# Mutating a nanobody against a DsbA family oxidoreductase

The target is a DsbA family oxidoreductase from Pseudomonadota: MAVRLKIDFVSDVSCPWCVIGLRNLEAALDAIGDEIDATVRFNPFELNPDMPVEGVDRAEYFASKYRMPAEEAKARSDEIKARAEGTGFAMNAGPGFRVYNTFDAHRLLEWAVDEGRQRPLKHALFQAYFTDCRNIGDHETLADIAASVGLDRAKAMEVLTSGSYAGHVRAEQRHNRDRGIQSVPTIIINDIYVINGGQPAPTFEKALRHIAGEMSKPVSPLSAVPA

Starting nanobody (both chains are numbered sequentially): QVQLQESGGGTVQPGGSLKLSCSAAPESFSSFGSVGWFRQAPGQEREFVAGIYWSGGSTYYADSVKGRFTISRDNAMNAVYLQMNSVKAEDTAVYYCAASRLRFVPGIFVRDGYWGQGTQVTVSS

Co-folded model of the target and the binder:
Amino acid sequence: MAVRLKIDFVSDVSCPWCVIGLRNLEAALDAIGDEIDATVRFNPFELNPDMPVEGVDRAEYFASKYRMPAEEAKARSDEIKARAEGTGFAMNAGPGFRVYNTFDAHRLLEWAVDEGRQRPLKHALFQAYFTDCRNIGDHETLADIAASVGLDRAKAMEVLTSGSYAGHVRAEQRHNRDRGIQSVPTIIINDIYVINGGQPAPTFEKALRHIAGEMSKPVSPLSAVPA
Amino acid sequence: QVQLQESGGGTVQPGGSLKLSCSAAPESFSSFGSVGWFRQAPGQEREFVAGIYWSGGSTYYADSVKGRFTISRDNAMNAVYLQMNSVKAEDTAVYYCAASRLRFVPGIFVRDGYWGQGTQVTVSS
């Protein structure tokens, strides 16, 4: 009946195309409905693993990391903002917007798997960063975000201050690097199929239906020959 | 790291045939989930041409080449081929071999992966 798909959404909290990709993936899953029974897990990826605690001004970030002139960086940001708003997600970043270290946010997302709240936390982190322009590298801020989605704030602070889940985050990033993941967002389905980038919802829908069709194929008679 | 190398490009007349080859070293193609051919004409984005899932050998084609091009593999030679028949002017492009640890989805460009340097195919009278 329903085809079961395990979806690993490789992303970073500071990645604006990951917001667009997630919303488009969710729209595709909604459009497909009950034909596919999908689970979505968020896998960590750090665009900026060496980002300092205080963060970096976004304009300086684009100039340094991408060698991008300010006018081009603004045009790209405007396009991304328009696309996100087309999905119903407000991006309110303006002058003075900062890029922060995301390692601790990823540790919190790993903990949230165990609490059954990872997907609500992921959406809340995207909103906190891109819409509310909050410092998602700050432990008090992260704990408040966790509380907003029904997680225990005191436990969130304990995760953040204790180093818990650091090994899990590193291991998952290493695993995905070893299987060739070099960019975000990247969608991995049943550990077999890969989709790069924040595809439009109709493109995700066609891809998901293709994969579901492949997974539904009957076992070959030759491979089932009795002894 | 694995390196892919295309060969077999050149000039061919409309309606003619050409066979492209792709080799991998030092790894065998058997360590990958999929291998494919992509092409890029001047001023265009790279587009999918044909792909093969290494396990099981299933093949997939872009609509524009279906029935004219055939992708195949040779485990012993550690090679993937693209047989191009009934070529058209619109097939003029640089052809790239690409491989991924995971399976491509037909029609979706895969940025992450291992890419060859490309081989030029020119269809002209």

All structures, and all verdicts on whether binding rises, falls or holds, are computed rather than measured.

## Step 1

In the binder's CDR3 loop, Arg101 rests against target Arg179, and Val105 against target Ile195, Ala207 and Ile211. Are Arg101Asn and Val105Leu worth making?

Probably not; binding is predicted to fall sharply. No reliable bound structure emerges to explain why, so the starting design remains the parent.

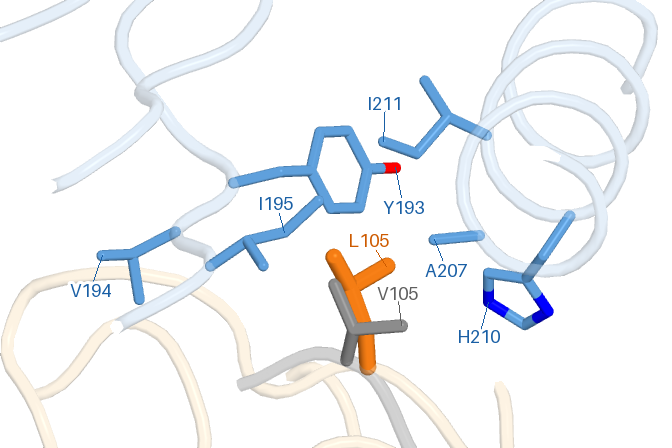
Val105Leu near target Ile195, Ala207 and Ile211, with the old side chain gray, the new one orange and target residues blue. Here and below, any dashes link polar atoms that lie close in one sampled model; the description keeps to bonds found in a majority of the models.

## Step 2

Binder Gly56, in CDR2, has no lasting target contact, and Val110 grazes target Asn196. Do Gly56Asp and Val110Leu gain or lose affinity?

They gain predicted affinity, and this variant becomes the parent. Asp56 only brushes target Ser223, and Leu110 still grazes Asn196. The benefit may be indirect, since binder Val105 now reaches target His210 and binder Arg111 meets target Ser183.

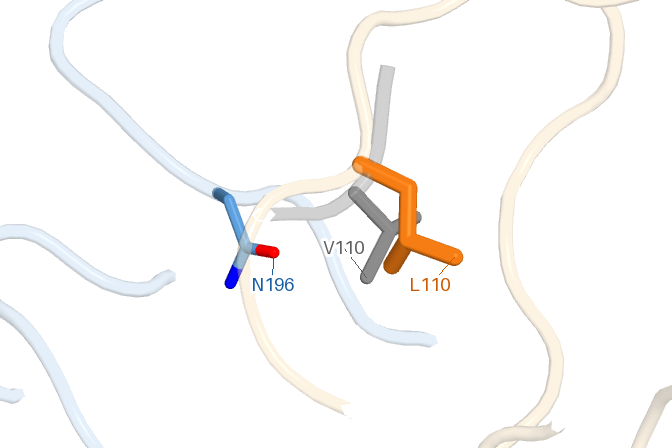
Val110Leu beside target Asn196.

## Step 3

Binder Leu102 nestles among target Ile188, Ile192 and Val194. Its neighbor Arg103 pairs backbones with target Ile192 and Val194 and hydrogen-bonds to Tyr193. Do Leu102Phe and Arg103Val compromise binding?

Yes, predicted binding suffers badly. Phe102 touches more of the target, while Val103 keeps the backbone pairing but loses the Tyr193 bond. Binder Tyr53, Tyr60 and Val105 each give up some packing, suggesting that the fit shifts.

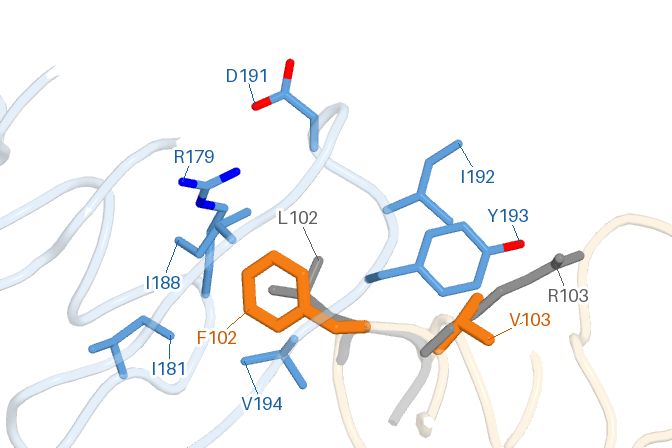
Leu102Phe and Arg103Val among target Ile188, Ile192, Tyr193 and Val194.

## Step 4

Binder Val105 touches target Ile195, Ala207, His210 and Ile211, while binder Ile108 touches target Ile195 and Thr203. Are Val105Ile and Ile108Leu worthwhile?

Probably, yes. A gain is predicted, and both are carried forward. Ile105 picks up target Tyr193 and Leu108 keeps Thr203, though neither retains Ile195 in this model. Isoleucine's extra carbon may better fill the space between the target's strand and helix, but either mutation could be responsible.

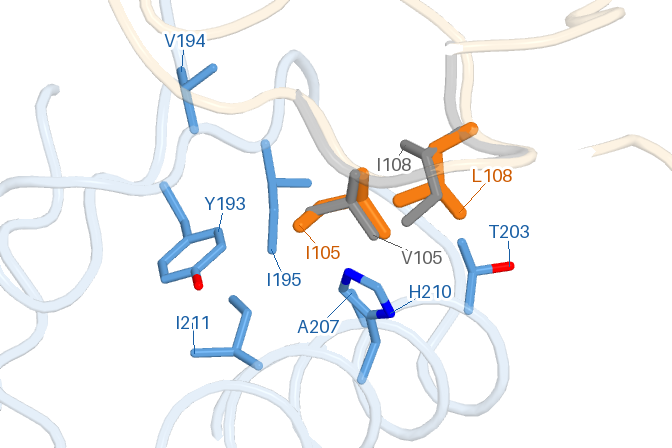
Val105Ile and Ile108Leu with target Tyr193, Ile195, Thr203 and His210.

## Step 5

Binder Ile105 now meets target Tyr193, Ala207, His210 and Ile211, and binder Leu108 meets target Thr203. Do Ile105Met and Leu108Thr raise or lower affinity?

They lower predicted affinity greatly. Met105 adds target Ile195, but Thr108 hardly reaches Thr203, and binder Tyr53 loses its hold on target His210 and Glu214. A flexible methionine and a small polar threonine may seat the loop less firmly.

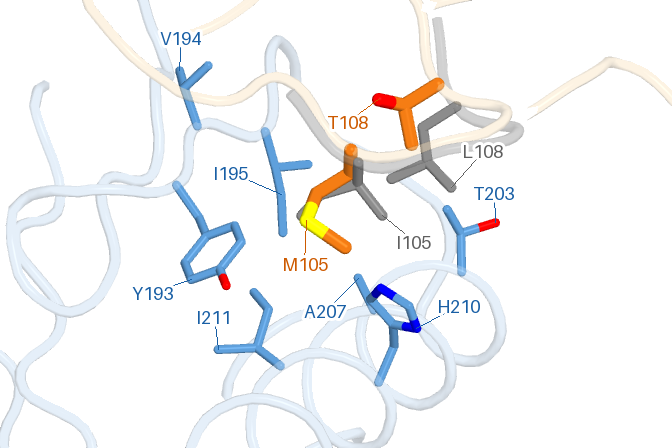
Ile105Met and Leu108Thr with target Ile195, Thr203, Ala207 and Ile211.

## Step 6

Binder Ser100 skims target Val194, and binder Leu110 skims target Asn196. Do Ser100Thr and Leu110Pro compromise binding relative to the parent?

No, they are a predicted improvement, and both are kept. Thr100 has no stable contact and Pro110 still only skims Asn196, but binder Leu102 gains target Arg179 and binder Asp112 adds a hydrogen bond to Asn196. Binder Phe109 loses its Asn196 contact. Proline and threonine restrict backbone motion, so they may steady CDR3.

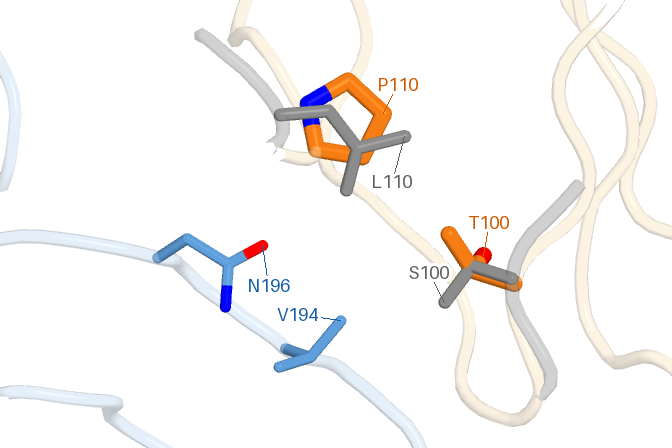
Ser100Thr and Leu110Pro near target Val194 and Asn196.

## Step 7

Binder Tyr53 lies against target Tyr193 and Glu214 and hydrogen-bonds to His210, while binder Phe104 just reaches target Val194. Are Tyr53Ser and Phe104Val worth trying?

Probably not; a large drop in binding is predicted. Ser53 loses steady contact, and Val104 only brushes target Tyr193 and Val194. Binder Tyr60 also lets go of target His210, Glu214 and Lys217, so the Tyr53 ring may help position CDR2.

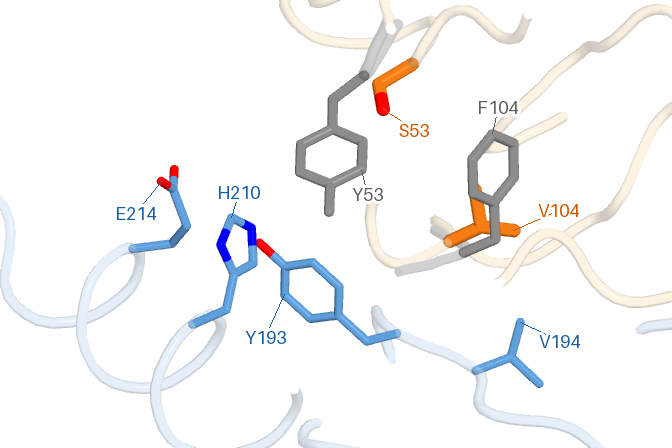
Tyr53Ser and Phe104Val with target Tyr193, Val194, His210 and Glu214.

## Step 8

Binder Tyr60 leans on target His210 and hydrogen-bonds to Glu214 and Lys217. Binder Arg103 lines the target's Ile192–Val194 strand. Do Tyr60Asp and Arg103Tyr gain or lose affinity?

They lose heavily in the prediction, which finds no convincing complex. Aspartate may be too short for the tyrosine's bonds and repelled by Glu214, though its effect is not isolated.

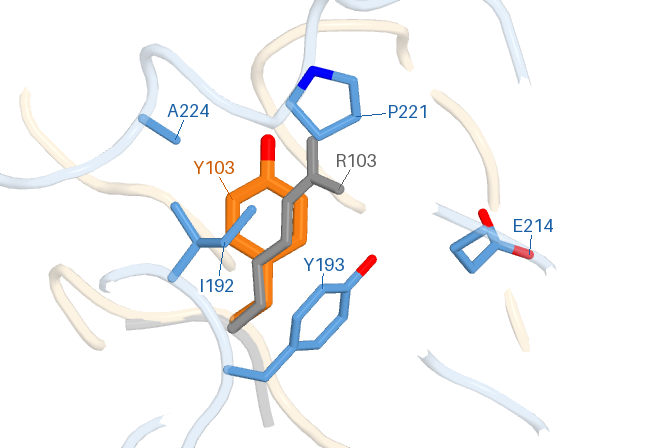
Arg103Tyr near target Ile192, Tyr193 and Glu214.

## Step 9

Binder Tyr53 and Arg103 both contact target Tyr193. Does pairing Tyr53Arg with Arg103Tyr compromise binding?

Yes, the predicted loss is severe, and the binder cannot be placed with confidence. The swap preserves overall composition, which suggests that the placement of ring and charge matters.

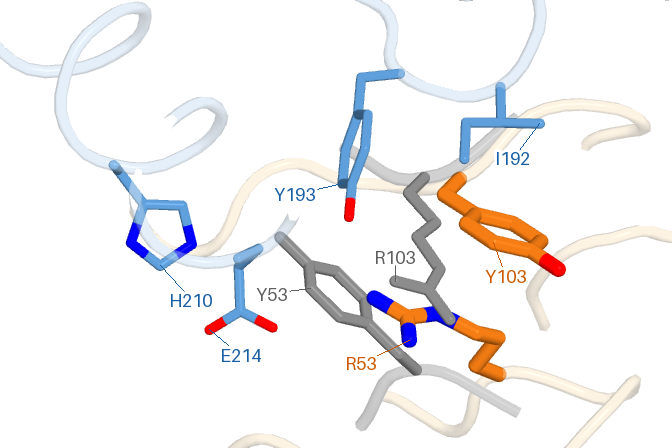
Tyr53Arg and Arg103Tyr with target Ile192, Tyr193, His210 and Glu214.

## Step 10

Binder Leu102 contacts target Arg179, Ile188, Ile192 and Val194. Binder Asp112 hydrogen-bonds to target Gln182, Ser183 and Asn196. Would Leu102Gly with Asp112Asn pay off?

Probably not; computed binding falls steeply, with no dependable structure. Glycine removes a hydrophobic side chain and asparagine removes a charge well suited to accepting hydrogen bonds. Either could be costly.

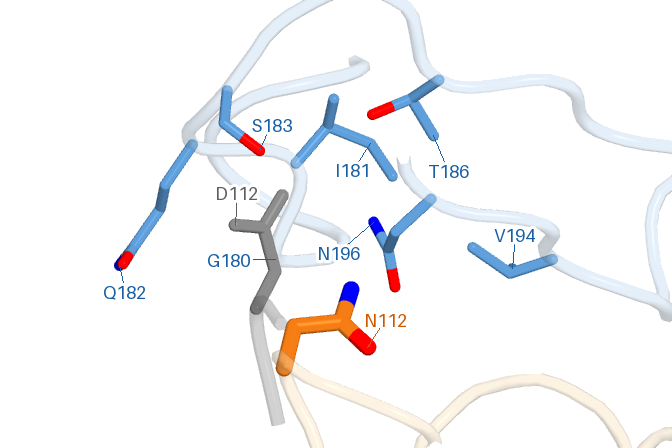
Asp112Asn beside target Gln182, Ser183 and Asn196.

## Step 11

Binder Tyr53 bridges target Tyr193, His210 and Glu214, and binder Leu102 fills the patch around target Ile188. Do Tyr53Leu and Leu102Val raise or lower affinity?

They lower predicted affinity sharply, and the bound arrangement is uncertain. Hydrophobicity alone seems insufficient: leucine lacks tyrosine's ring and hydroxyl, and valine has less reach than leucine.

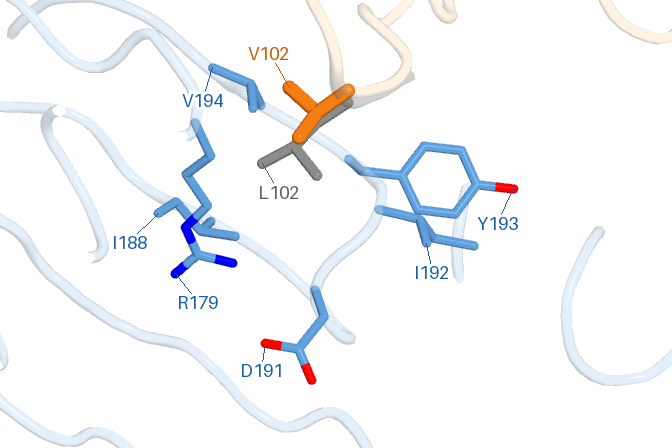
Leu102Val among target Arg179, Ile188, Ile192 and Val194.

## Step 12

Binder Arg103 bonds to the target strand around Tyr193, and binder Asp112 to target Gln182, Ser183 and Asn196. Do Arg103Leu and Asp112Arg weaken binding?

Yes, predicted binding is far weaker, and no trustworthy complex forms. A long, positive arginine probably cannot reproduce aspartate's close network, and leucine has no polar group to offer Tyr193.

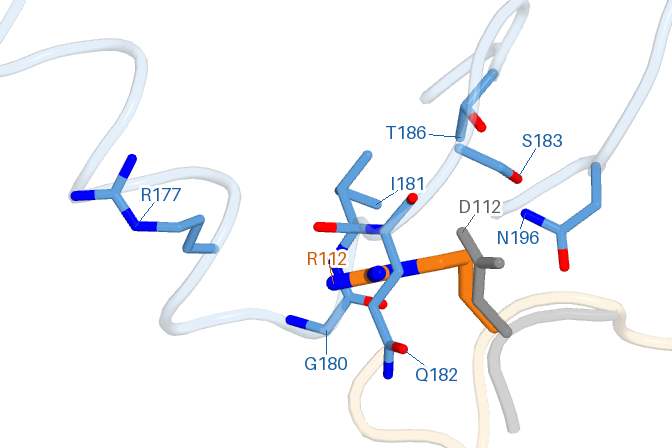
Asp112Arg, overlaid on the parent's pose, near target Gln182, Ser183 and Asn196.

## Step 13

Binder Tyr60 bonds to target Glu214 and Lys217, and binder Asp112 to the target's Gln182–Ser183 loop. Are Tyr60Asp and Asp112Glu worth making?

Probably not; binding is expected to plunge, and the model settles on no clear placement. Glutamate keeps the charge but may be too long. Tyr60Asp, also present in step 8, could equally explain the loss.

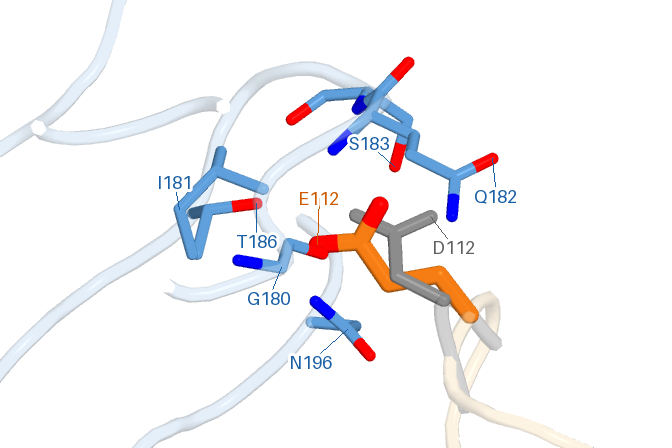
Asp112Glu, overlaid on the parent's pose, beside target Gln182, Ser183 and Asn196.

## Step 14

Binder Tyr53 hydrogen-bonds to target His210, and binder Arg103 to target Tyr193. Do Tyr53His and Arg103His gain or lose affinity?

They lose a great deal of predicted affinity. His53 merely brushes Tyr193, while His103 keeps the backbone pairing without the Tyr193 bond. Binder Tyr60 also loses target Lys217. The smaller ring at 53 apparently cannot span strand and helix.

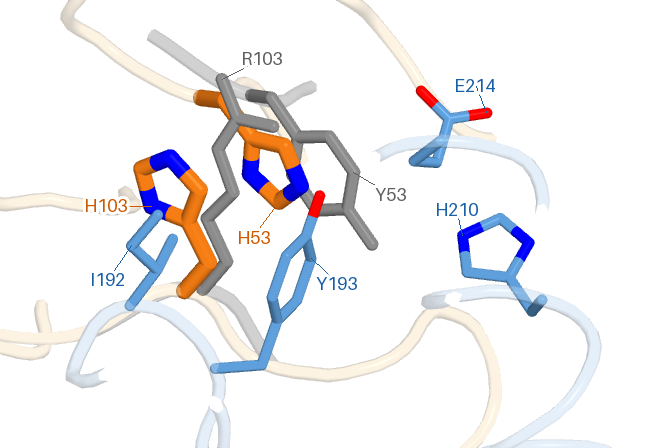
Tyr53His and Arg103His with target Ile192, Tyr193, His210 and Glu214.

## Step 15

Binder Arg101 rests on target Arg179, and binder Arg103 runs along target Ile192–Val194. Do Arg101Thr and Arg103Asn compromise binding?

Yes, predicted binding falls, though less drastically than in step 14. Thr101 retains Arg179 and Asn103 retains the backbone pairing, perhaps limiting the damage. However, the hydrogen bond to target Tyr193 disappears, as does binder Leu102's contact with Arg179.

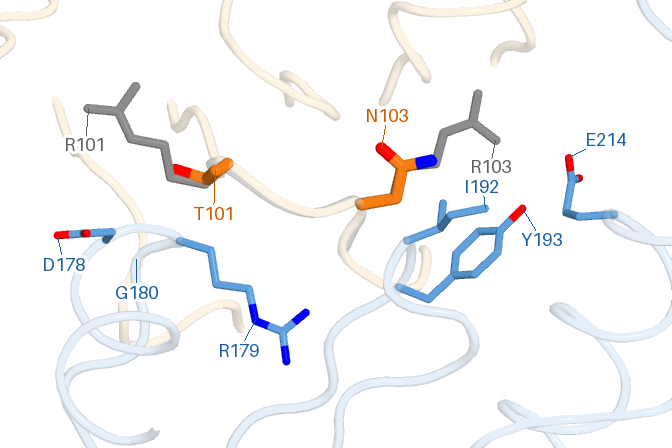
Arg101Thr and Arg103Asn near target Arg179, Ile192 and Tyr193.

## Step 16

Binder Pro106 sits against target His210, and binder Arg111 touches target Asn196 and bonds to it through the backbone. Are Pro106Tyr and Arg111Gln worthwhile?

Probably not; a large loss is predicted, with no credible structure to inspect. Replacing proline may loosen the loop or crowd the target helix, although Arg111Gln could contribute too.

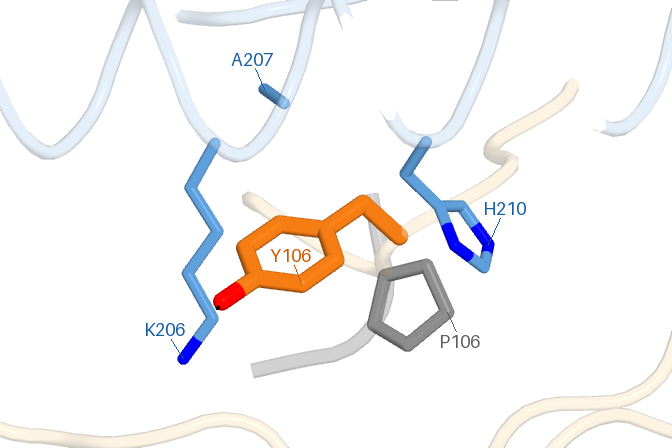
Pro106Tyr beside target Lys206, Ala207 and His210.

## Step 17

Binder Asp56 lies near the like-charged target Glu214, and binder Leu102 contacts target Arg179, Ile188, Ile192 and Val194. Do Asp56Tyr and Leu102Phe raise or lower affinity?

They lower predicted affinity. Tyr56 removes the like-charge pairing, bonds to the backbone of target Pro218 and touches Ser220, while Phe102 adds target Ile181, Asp191 and Tyr193. Yet binder Asp112 loses a hydrogen bond to target Asn196. As in step 3, phenylalanine may disturb the surrounding fit, but the contacts explain the loss only partly.

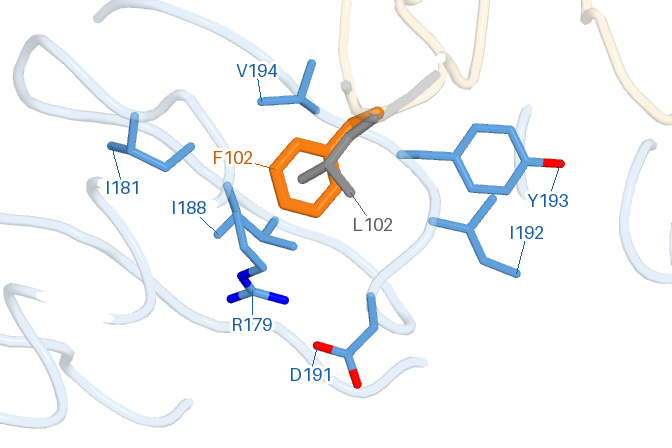
Leu102Phe among target Ile181, Ile188, Asp191, Tyr193 and Val194.

## What this target wants

The best design comes from step 6 and is predicted to bind far better than the start, with a confidently modelled interface. It carries Gly56Asp, Ser100Thr, Val105Ile, Ile108Leu and Val110Pro (by way of leucine).

Final sequence: QVQLQESGGGTVQPGGSLKLSCSAAPESFSSFGSVGWFRQAPGQEREFVAGIYWSDGSTYYADSVKGRFTISRDNAMNAVYLQMNSVKAEDTAVYYCAATRLRFIPGLFPRDGYWGQGTQVTVSS

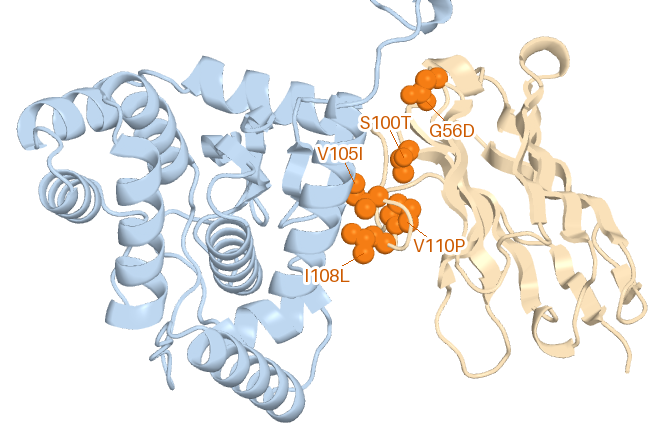
The final complex, with the target pale blue, the binder pale orange and side chains that differ from the start as orange spheres.

The predictions favor a CDR3 that pairs its backbone with the target's Ile192–Val194 strand at position 103, where arginine also bonds to target Tyr193. Around it, they favor branched hydrophobic side chains: Leu102 against target Ile188, Ile105 between strand and helix, and Leu108 on target Ile195 and Thr203.

Polar contacts flank this core. The binder's short, acidic Asp112 suits target Gln182, Ser183 and Asn196, while its Tyr53 and Tyr60 offer rings and hydroxyls to the target helix at His210 and Glu214.

The predicted gains come with conservative changes at 105 and 108, and with mutations at the margins, including proline at 110. The predictions argue against resizing Leu102 or replacing Tyr53, Tyr60, Arg103 or Asp112, and more tentatively against losing Pro106 or making 108 small and polar. Because every step pairs mutations, these preferences for individual positions remain inferences.